# Substitutions in a nanobody designed against a Flavobacteriales HMA domain-containing protein

The target is an HMA domain-containing protein from a Flavobacteriales bacterium.

Target sequence: MKSILITLLAVFTFSLAQAQEKSDKKISESTFHVDGVCKMCKKRIEDAALRISGVKLAEWNKSTKELRVIYKNTKTTEEEIQKAVSNRGHSTEKHEADTSAYKQLPNCCKYKDGVDTH

Starting nanobody, numbered sequentially and not by an antibody scheme: QVQLQESGGGLVQAGGSLTLSCAVSGLPLSDAVIGWFRQAPGKEREFVAAIRWASGRTYYTDSVKGRFTISRDNAKNTVFLQMNSLKPEDTAVYYCAALRGGNAGRLYNPDKYDYWGQGTQVTVSS

All structures and binding outcomes below are computed predictions, not laboratory measurements.

(1) The first trial, p.Arg52Phe/p.Gly102Tyr, is predicted to impair binding relative to the starting design. In CDR2, the binder's Arg52 lies against the target's His33, hydrogen-bonds to it and forms a salt bridge with the target's Glu93. In CDR3, Gly102 hydrogen-bonds through its backbone to the target's Asp35. Phenylalanine cannot reproduce arginine's polar interactions, and tyrosine adds a large ring where there was no side chain. The variant has no reliable binding mode, so its contacts are unknown, and either substitution could be responsible.

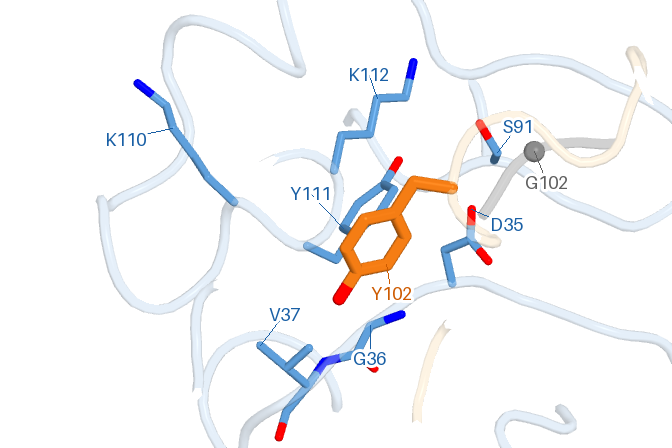
Close-up of p.Gly102Tyr laid onto the starting pose near the target's Asp35, Tyr111 and Lys112, with the old side chain gray, the new one orange and target residues blue. These views use one predicted model apiece and draw its polar contacts as dashes; the text counts only contacts that most of the models share.

(2) Binding is predicted to diminish with p.Ala54Arg/p.Gly102Pro. The binder's Ala54, in CDR2, rests against the target's Thr64 and Lys65, so arginine would bring bulk and positive charge close to a lysine. Proline at 102 removes the backbone NH and restricts the loop, which could disturb the hydrogen bond to the target's Asp35. Both explanations are conjectural, because the model cannot place this variant with certainty. The starting design remains the working design.

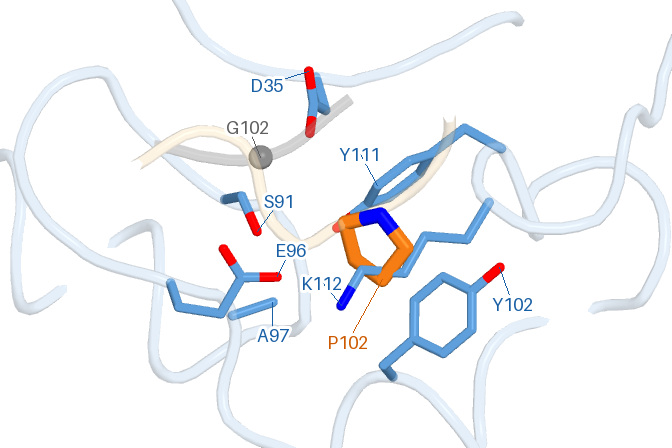
The p.Gly102Pro substitution laid onto the starting pose, with the target's Asp35, Ser91 and Tyr111.

(3) On its own, p.Ala104Phe is predicted to be harmful to binding and is not kept. The binder's Ala104, in CDR3, touches the target's Glu93 and shares a backbone-to-backbone hydrogen bond with it. No dependable complex is obtained with phenylalanine. A rigid aromatic ring may be hard to accommodate where the two main chains run so close.

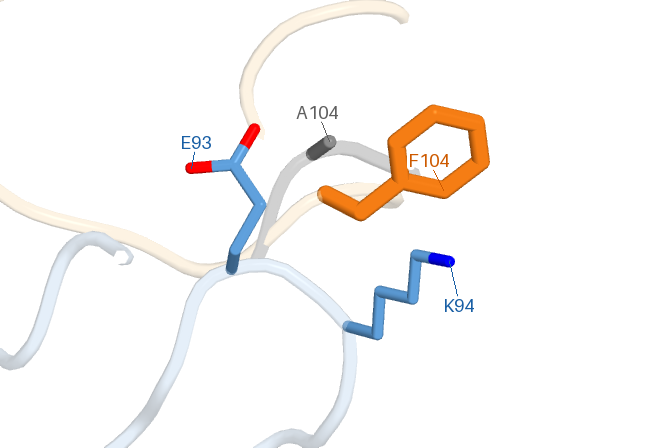
The p.Ala104Phe substitution beside the target's Glu93 and Lys94.

(4) The CDR2 pair p.Ser55Ile/p.Tyr59Asn is predicted to be damaging to binding and is set aside. The binder's Ser55 sits against the target's Glu66, while Tyr59 both leans on the target's Glu93 and hydrogen-bonds to it. Isoleucine puts a branched hydrocarbon beside a carboxylate, and asparagine probably lacks tyrosine's reach. The variant's placement is too uncertain to show whether either change matters more.

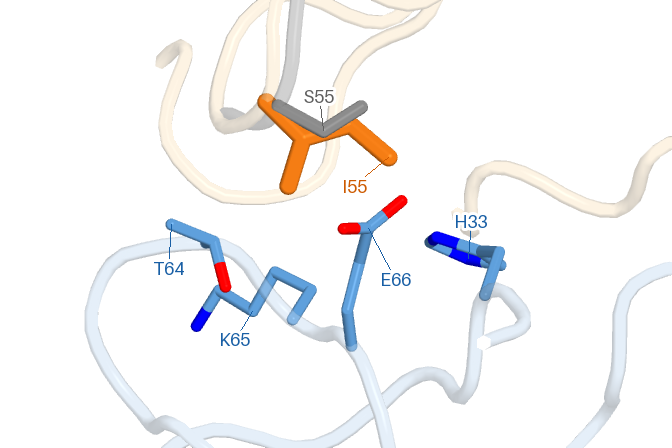
The p.Ser55Ile substitution laid onto the starting pose, among the target's His33, Thr64, Lys65 and Glu66.

(5) Together, p.Pro28Tyr/p.Asn103Ser are predicted to improve binding, and this variant becomes the working design. Position 28, in CDR1, makes no consistent target contact as either proline or tyrosine. In CDR3, Asn103 lay along the target's Lys94, His95 and Glu96, with a backbone hydrogen bond to Glu96. Ser103 keeps that bond and the His95 contact, and adds a side-chain hydrogen bond to Glu96. The binder's Arg100 also comes to rest against the target's Lys112. A short hydroxyl side chain plausibly suits the nearby carboxylate, although the trial does not separate the two substitutions.

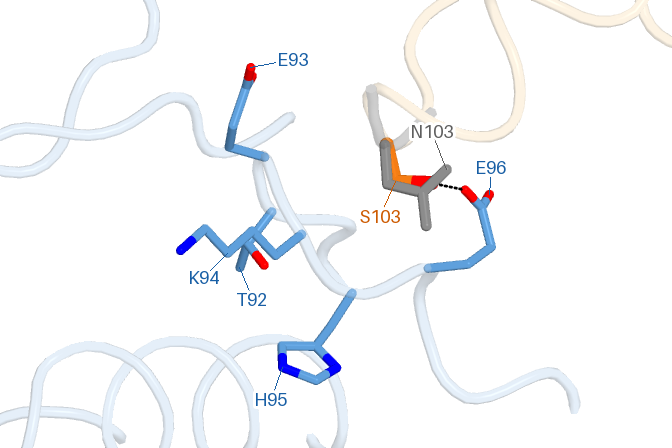
The p.Asn103Ser substitution alongside the target's Lys94, His95 and Glu96.

(6) With p.Arg52Glu/p.Arg106Ile, binding is predicted to diminish sharply, and neither substitution is retained. The binder's Arg52 pairs with the target's Glu93 and His33, and Arg106, in CDR3, lies against the target's Glu96 and forms a salt bridge with it. The variant gives up both salt bridges and has no well-defined pose. Charge repulsion between the new Glu52 and the target's Glu93 is a likely contributor, but is not tested alone.

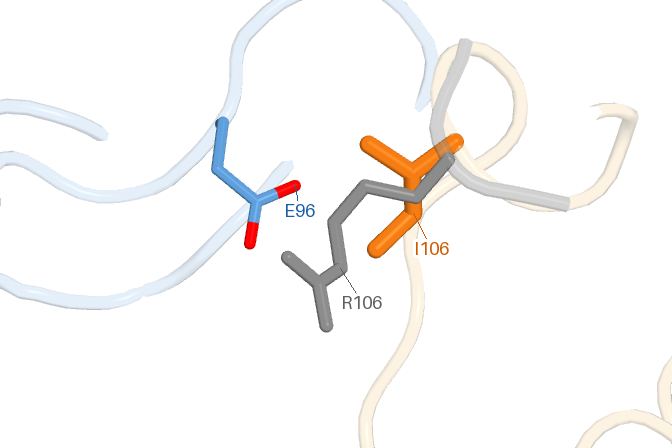
The p.Arg106Ile substitution laid onto the working design's pose, near the target's Glu96.

(7) The CDR1 substitution p.Ser30Lys is predicted to be harmless, leaving binding about the same. Serine and lysine alike only graze the target's Lys65, which suggests that this position lies at the rim of the interface. The binder's Ser55 gains a contact with the target's Thr64, without evident benefit. The working design keeps Ser30.

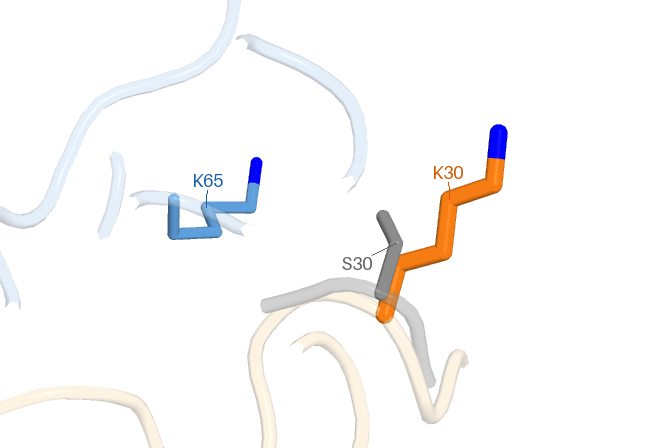
The p.Ser30Lys substitution near the target's Lys65.

(8) In CDR3, p.Ala104Ser/p.Arg106Leu is predicted to be tolerated, with little change in binding, and is not adopted. The binder's Ser104 preserves the main-chain hydrogen bond with the target's Glu93 and trades alanine's packing for a further hydrogen bond to that residue's backbone. Leu106 still touches the target's Glu96 but cannot form a salt bridge. Either that bridge contributes little, or serine's new bond offsets its loss.

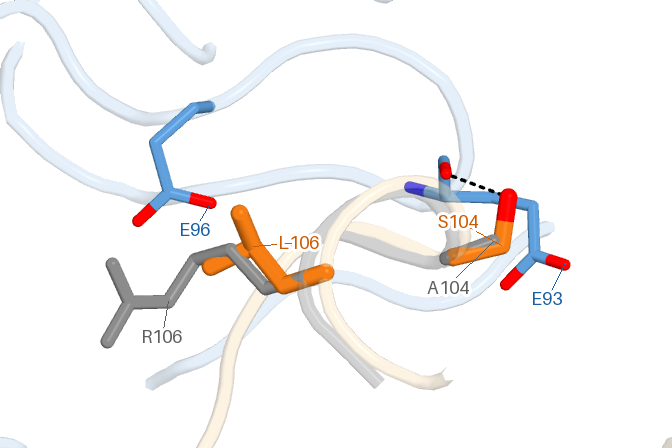
The p.Ala104Ser/p.Arg106Leu substitutions with the target's Glu93 and Glu96.

(9) The single substitution p.Ala104Leu is predicted to boost binding and enters the working design. Like alanine, the binder's Leu104 touches the target's Glu93 and keeps the backbone-to-backbone hydrogen bond. The neighboring Ser103 now also fits against the target's Glu96. Leucine may cover more of the Glu93 side chain's aliphatic portion than alanine or serine, while being more adaptable than the phenylalanine of trial 3.

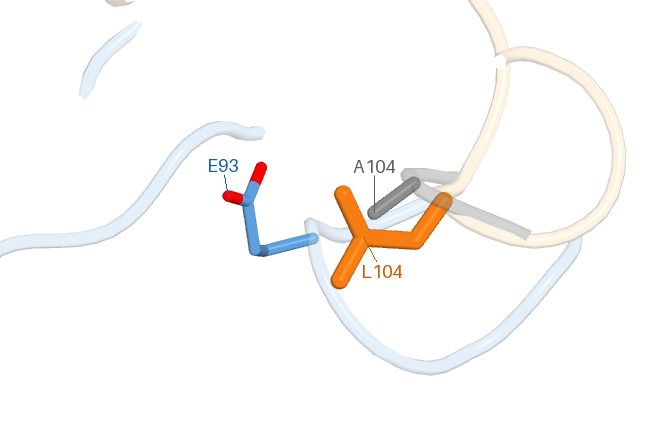
The p.Ala104Leu substitution next to the target's Glu93.

(10) In CDR1, p.Asp31Asn is predicted to improve binding greatly and is carried forward. The binder's Asp31 formed a salt bridge with the target's Lys65, whereas Asn31 hydrogen-bonds to the backbone of the target's Gly36. Elsewhere, the binder's Tyr28 now meets the target's Asp116, and Arg100 gains a hydrogen bond to the backbone of the target's Lys112 while losing contact with Gly114. Asparagine is about the size of aspartate but is neutral and can donate hydrogen bonds. That may suit a loop next to the target's Asp35 better than another negative charge, even at the cost of a salt bridge.

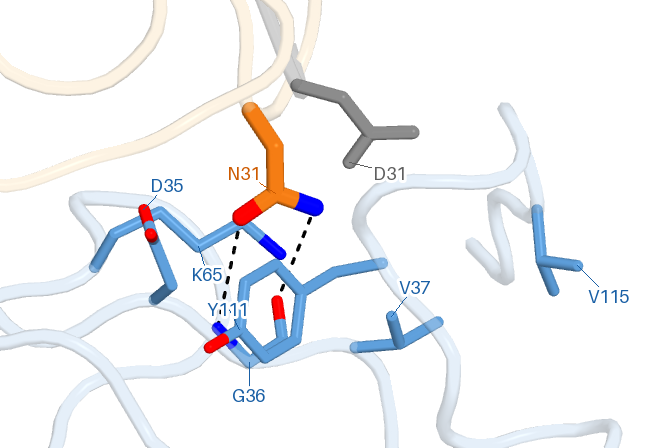
The p.Asp31Asn substitution with the target's Asp35, Gly36, Val37 and Lys65.

(11) The combination p.Arg57Ser/p.Gly101Leu is predicted to be severely damaging to binding and is dropped. The binder's Arg57, in CDR2, forms a salt bridge with the target's Glu66, which the short, neutral serine cannot replace. Gly101, in CDR3, only brushes the target's Asp35, but its flexibility may help shape the loop. No credible docking emerges for the variant, and the loss cannot be assigned to one position.

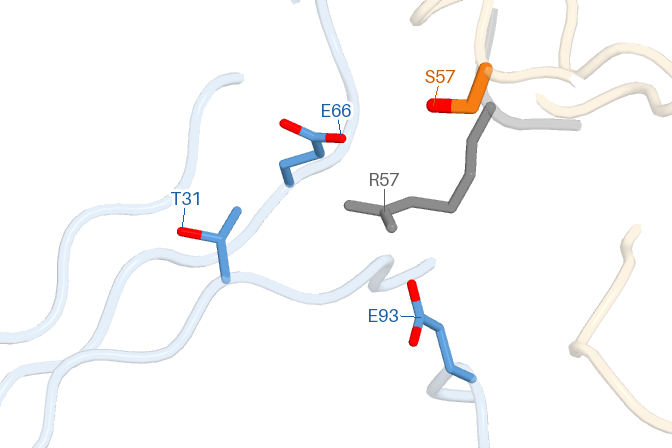
The p.Arg57Ser substitution with the target's Thr31, Glu66 and Glu93.

(12) Introducing p.Ser55Gly/p.Leu104Phe is predicted to impair binding strongly, so the working design stands. The binder's Ser55 nestles against the target's Thr64 and Glu66, while glycine retains only a faint contact with Thr64. Phe104 keeps both the contact and the backbone hydrogen bond that leucine makes with the target's Glu93. The visible loss is therefore at position 55, but phenylalanine at 104 was unfavorable alone in trial 3 and may share responsibility.

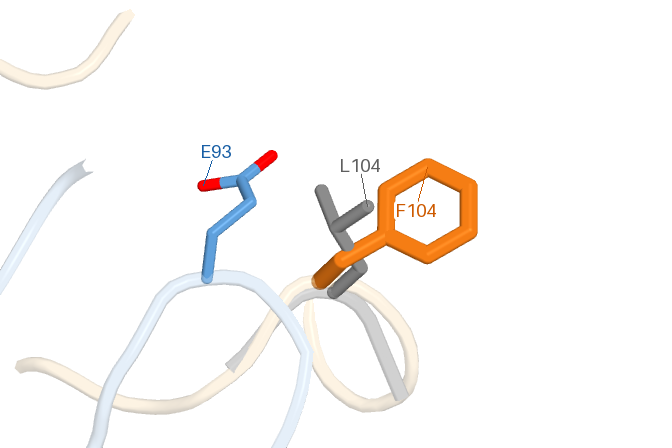
The p.Leu104Phe substitution beside the target's Glu93.

(13) By itself, p.Leu104Pro is predicted to be very harmful to binding and is discarded. The binder's Pro104 touches the target's Glu93, Lys94, His95 and Glu96, but the backbone hydrogen bond with Glu93 disappears. The binder's Ser103 loses its His95 contact and its backbone bond to Glu96, and Arg100 no longer rests on the target's Lys112. Proline lacks an amide hydrogen and constrains the chain, so it probably disrupts the alignment of CDR3 with this target loop. Touching more residues does not appear to compensate.

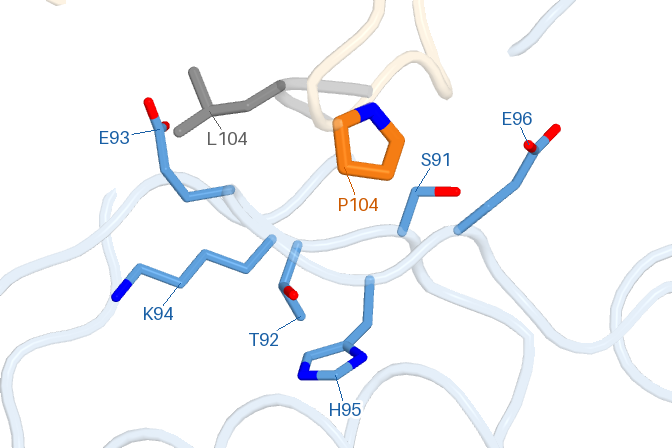
The p.Leu104Pro substitution along the target's loop from Ser91 to Glu96.

(14) For p.Asn31Lys, binding is predicted to diminish steeply, and Asn31 stays. The binder's asparagine hydrogen-bonds to the backbone of the target's Gly36, whereas the lysine variant yields no trustworthy pose. Lysine may be too long for that bond, and it brings positive charge near the target's Lys65. Together with trial 10, this suggests that a compact, neutral amide suits the site better than either charge.

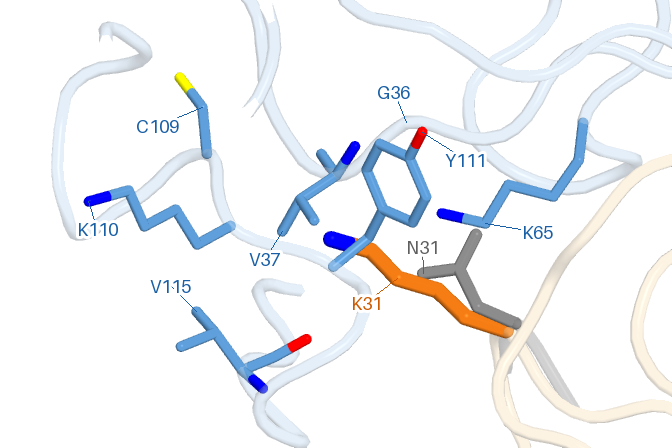
The p.Asn31Lys substitution laid onto the working design's pose, near the target's Gly36, Val37, Lys65 and Tyr111.

(15) In CDR2, p.Ser55Pro is predicted to impair binding substantially and is not taken up. The binder's Pro55 keeps serine's contact with the target's Thr64 but loses the one with Glu66. Glycine also lost that contact in trial 12, so a small polar side chain beside Glu66 may matter. Proline could additionally strain the CDR2 turn.

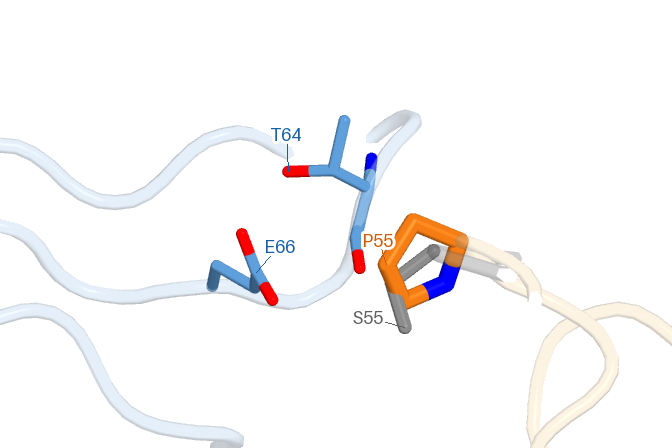
The p.Ser55Pro substitution with the target's Thr64 and Glu66.

(16) The substitution p.Ser103Thr is predicted to be highly damaging to binding, and serine is retained. The binder's Ser103 touches the target's His95 and hydrogen-bonds to Glu96 through both backbone and side chain. Thr103 spreads along the target's Glu93 to Glu96 but makes neither bond, and the binder's Arg100 loses its packing against the target's Lys112. Threonine also carries a hydroxyl, so its extra methyl branch is the likely obstacle. Asparagine, which is unbranched at that carbon, did make the backbone bond.

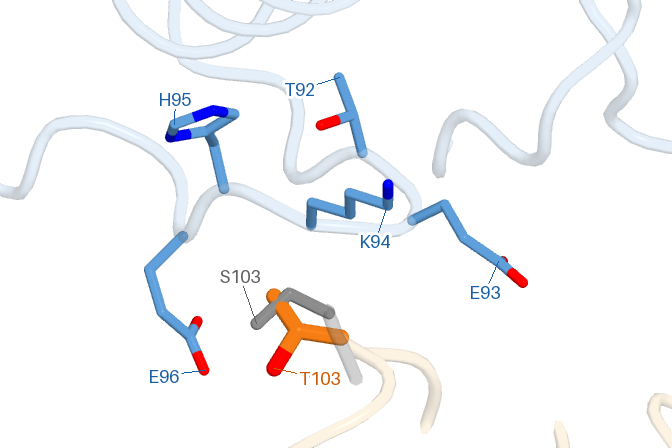
The p.Ser103Thr substitution beside the target's Glu93, Lys94, His95 and Glu96.

(17) Pairing p.Ser30Arg/p.Tyr59Lys is predicted to diminish binding markedly, and the working design is unchanged. The binder's Arg30, like serine, only skims the target's Lys65. Lys59 scarcely reaches the target's Glu93, despite its complementary charge, and tyrosine's hydrogen bond and ring contact are lost. The nanobody shifts, separating its Tyr28 from the target's Asp116 and breaking the bond from its Asn31 to the target's Gly36. Since lysine was tolerated at position 30, position 59 is the likelier cause, though it is not isolated here.

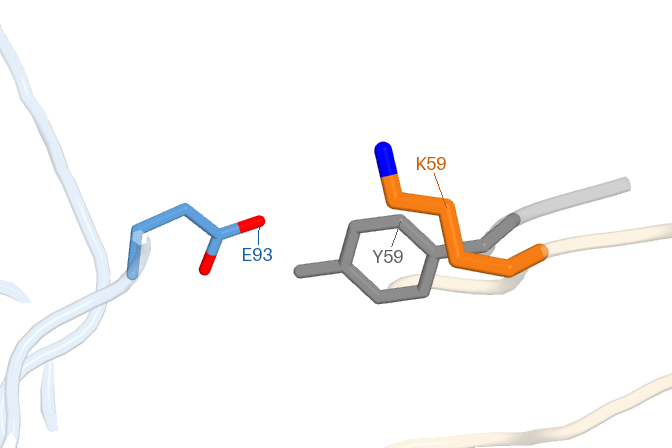
The p.Tyr59Lys substitution near the target's Glu93.

(18) In CDR3, p.Arg100Lys is predicted to be tolerated, with essentially unchanged binding, and the working design keeps arginine. Both binder residues lie against the target's Lys112 and hydrogen-bond to its backbone. A long side chain ending in a positively charged donor appears sufficient, with no specific need for arginine's guanidinium group.

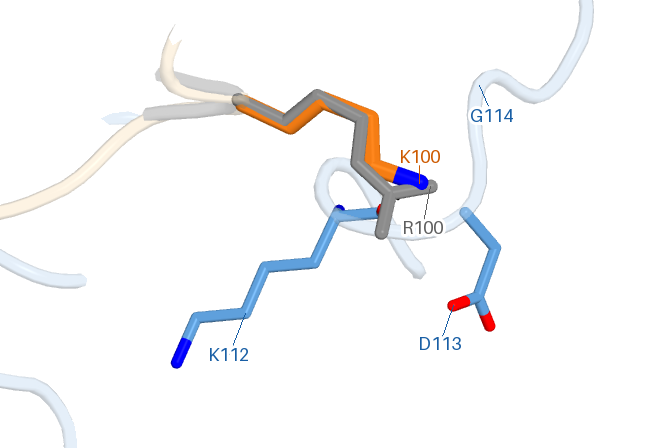
The p.Arg100Lys substitution with the target's Lys112, Asp113 and Gly114.

The best design overall is the one from trial 10, which carries p.Pro28Tyr/p.Asp31Asn/p.Asn103Ser/p.Ala104Leu. It is predicted to bind far better than the starting nanobody, and its modelled interface is well defined.

Final sequence: QVQLQESGGGLVQAGGSLTLSCAVSGLYLSNAVIGWFRQAPGKEREFVAAIRWASGRTYYTDSVKGRFTISRDNAKNTVFLQMNSLKPEDTAVYYCAALRGGSLGRLYNPDKYDYWGQGTQVTVSS

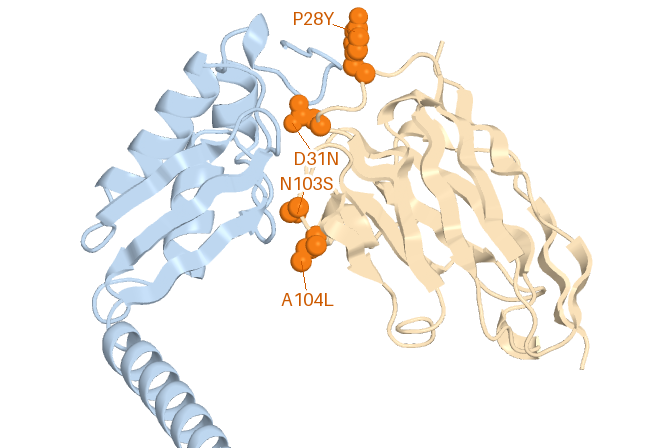
The whole final complex, with the target pale blue, the binder pale orange and the side chains that differ from the start shown as orange spheres.

Against this target, the predictions favor a CDR3 that hydrogen-bonds through its backbone to the target's Asp35, Glu93 and Glu96, using binder positions 102, 104 and 103, respectively. Serine is preferred at 103 and leucine at 104. Threonine at 103 and proline or phenylalanine at 104 are best avoided. Glycines 101 and 102 are prudent to keep, although neither was replaced alone. Arginine or lysine serves at 100, facing the target's Lys112, and the Arg106 salt bridge can be given up, at least alongside Ser104.

In CDR2, the predictions favor keeping Arg52 and Tyr59 against the target's Glu93, with Arg52 also engaging His33, and Arg57 against Glu66. The small Ala54 and Ser55 fit the target's Thr64 to Glu66. Of these positions, only 55 was changed alone, and proline there is strongly disfavored.

In CDR1, position 30 accepts lysine without gain, and Tyr28 reaches the target's Asp116, though its own contribution is unresolved. The clearest preference is at position 31, where the predictions favor a neutral asparagine bonded to the backbone of the target's Gly36 over either aspartate or lysine.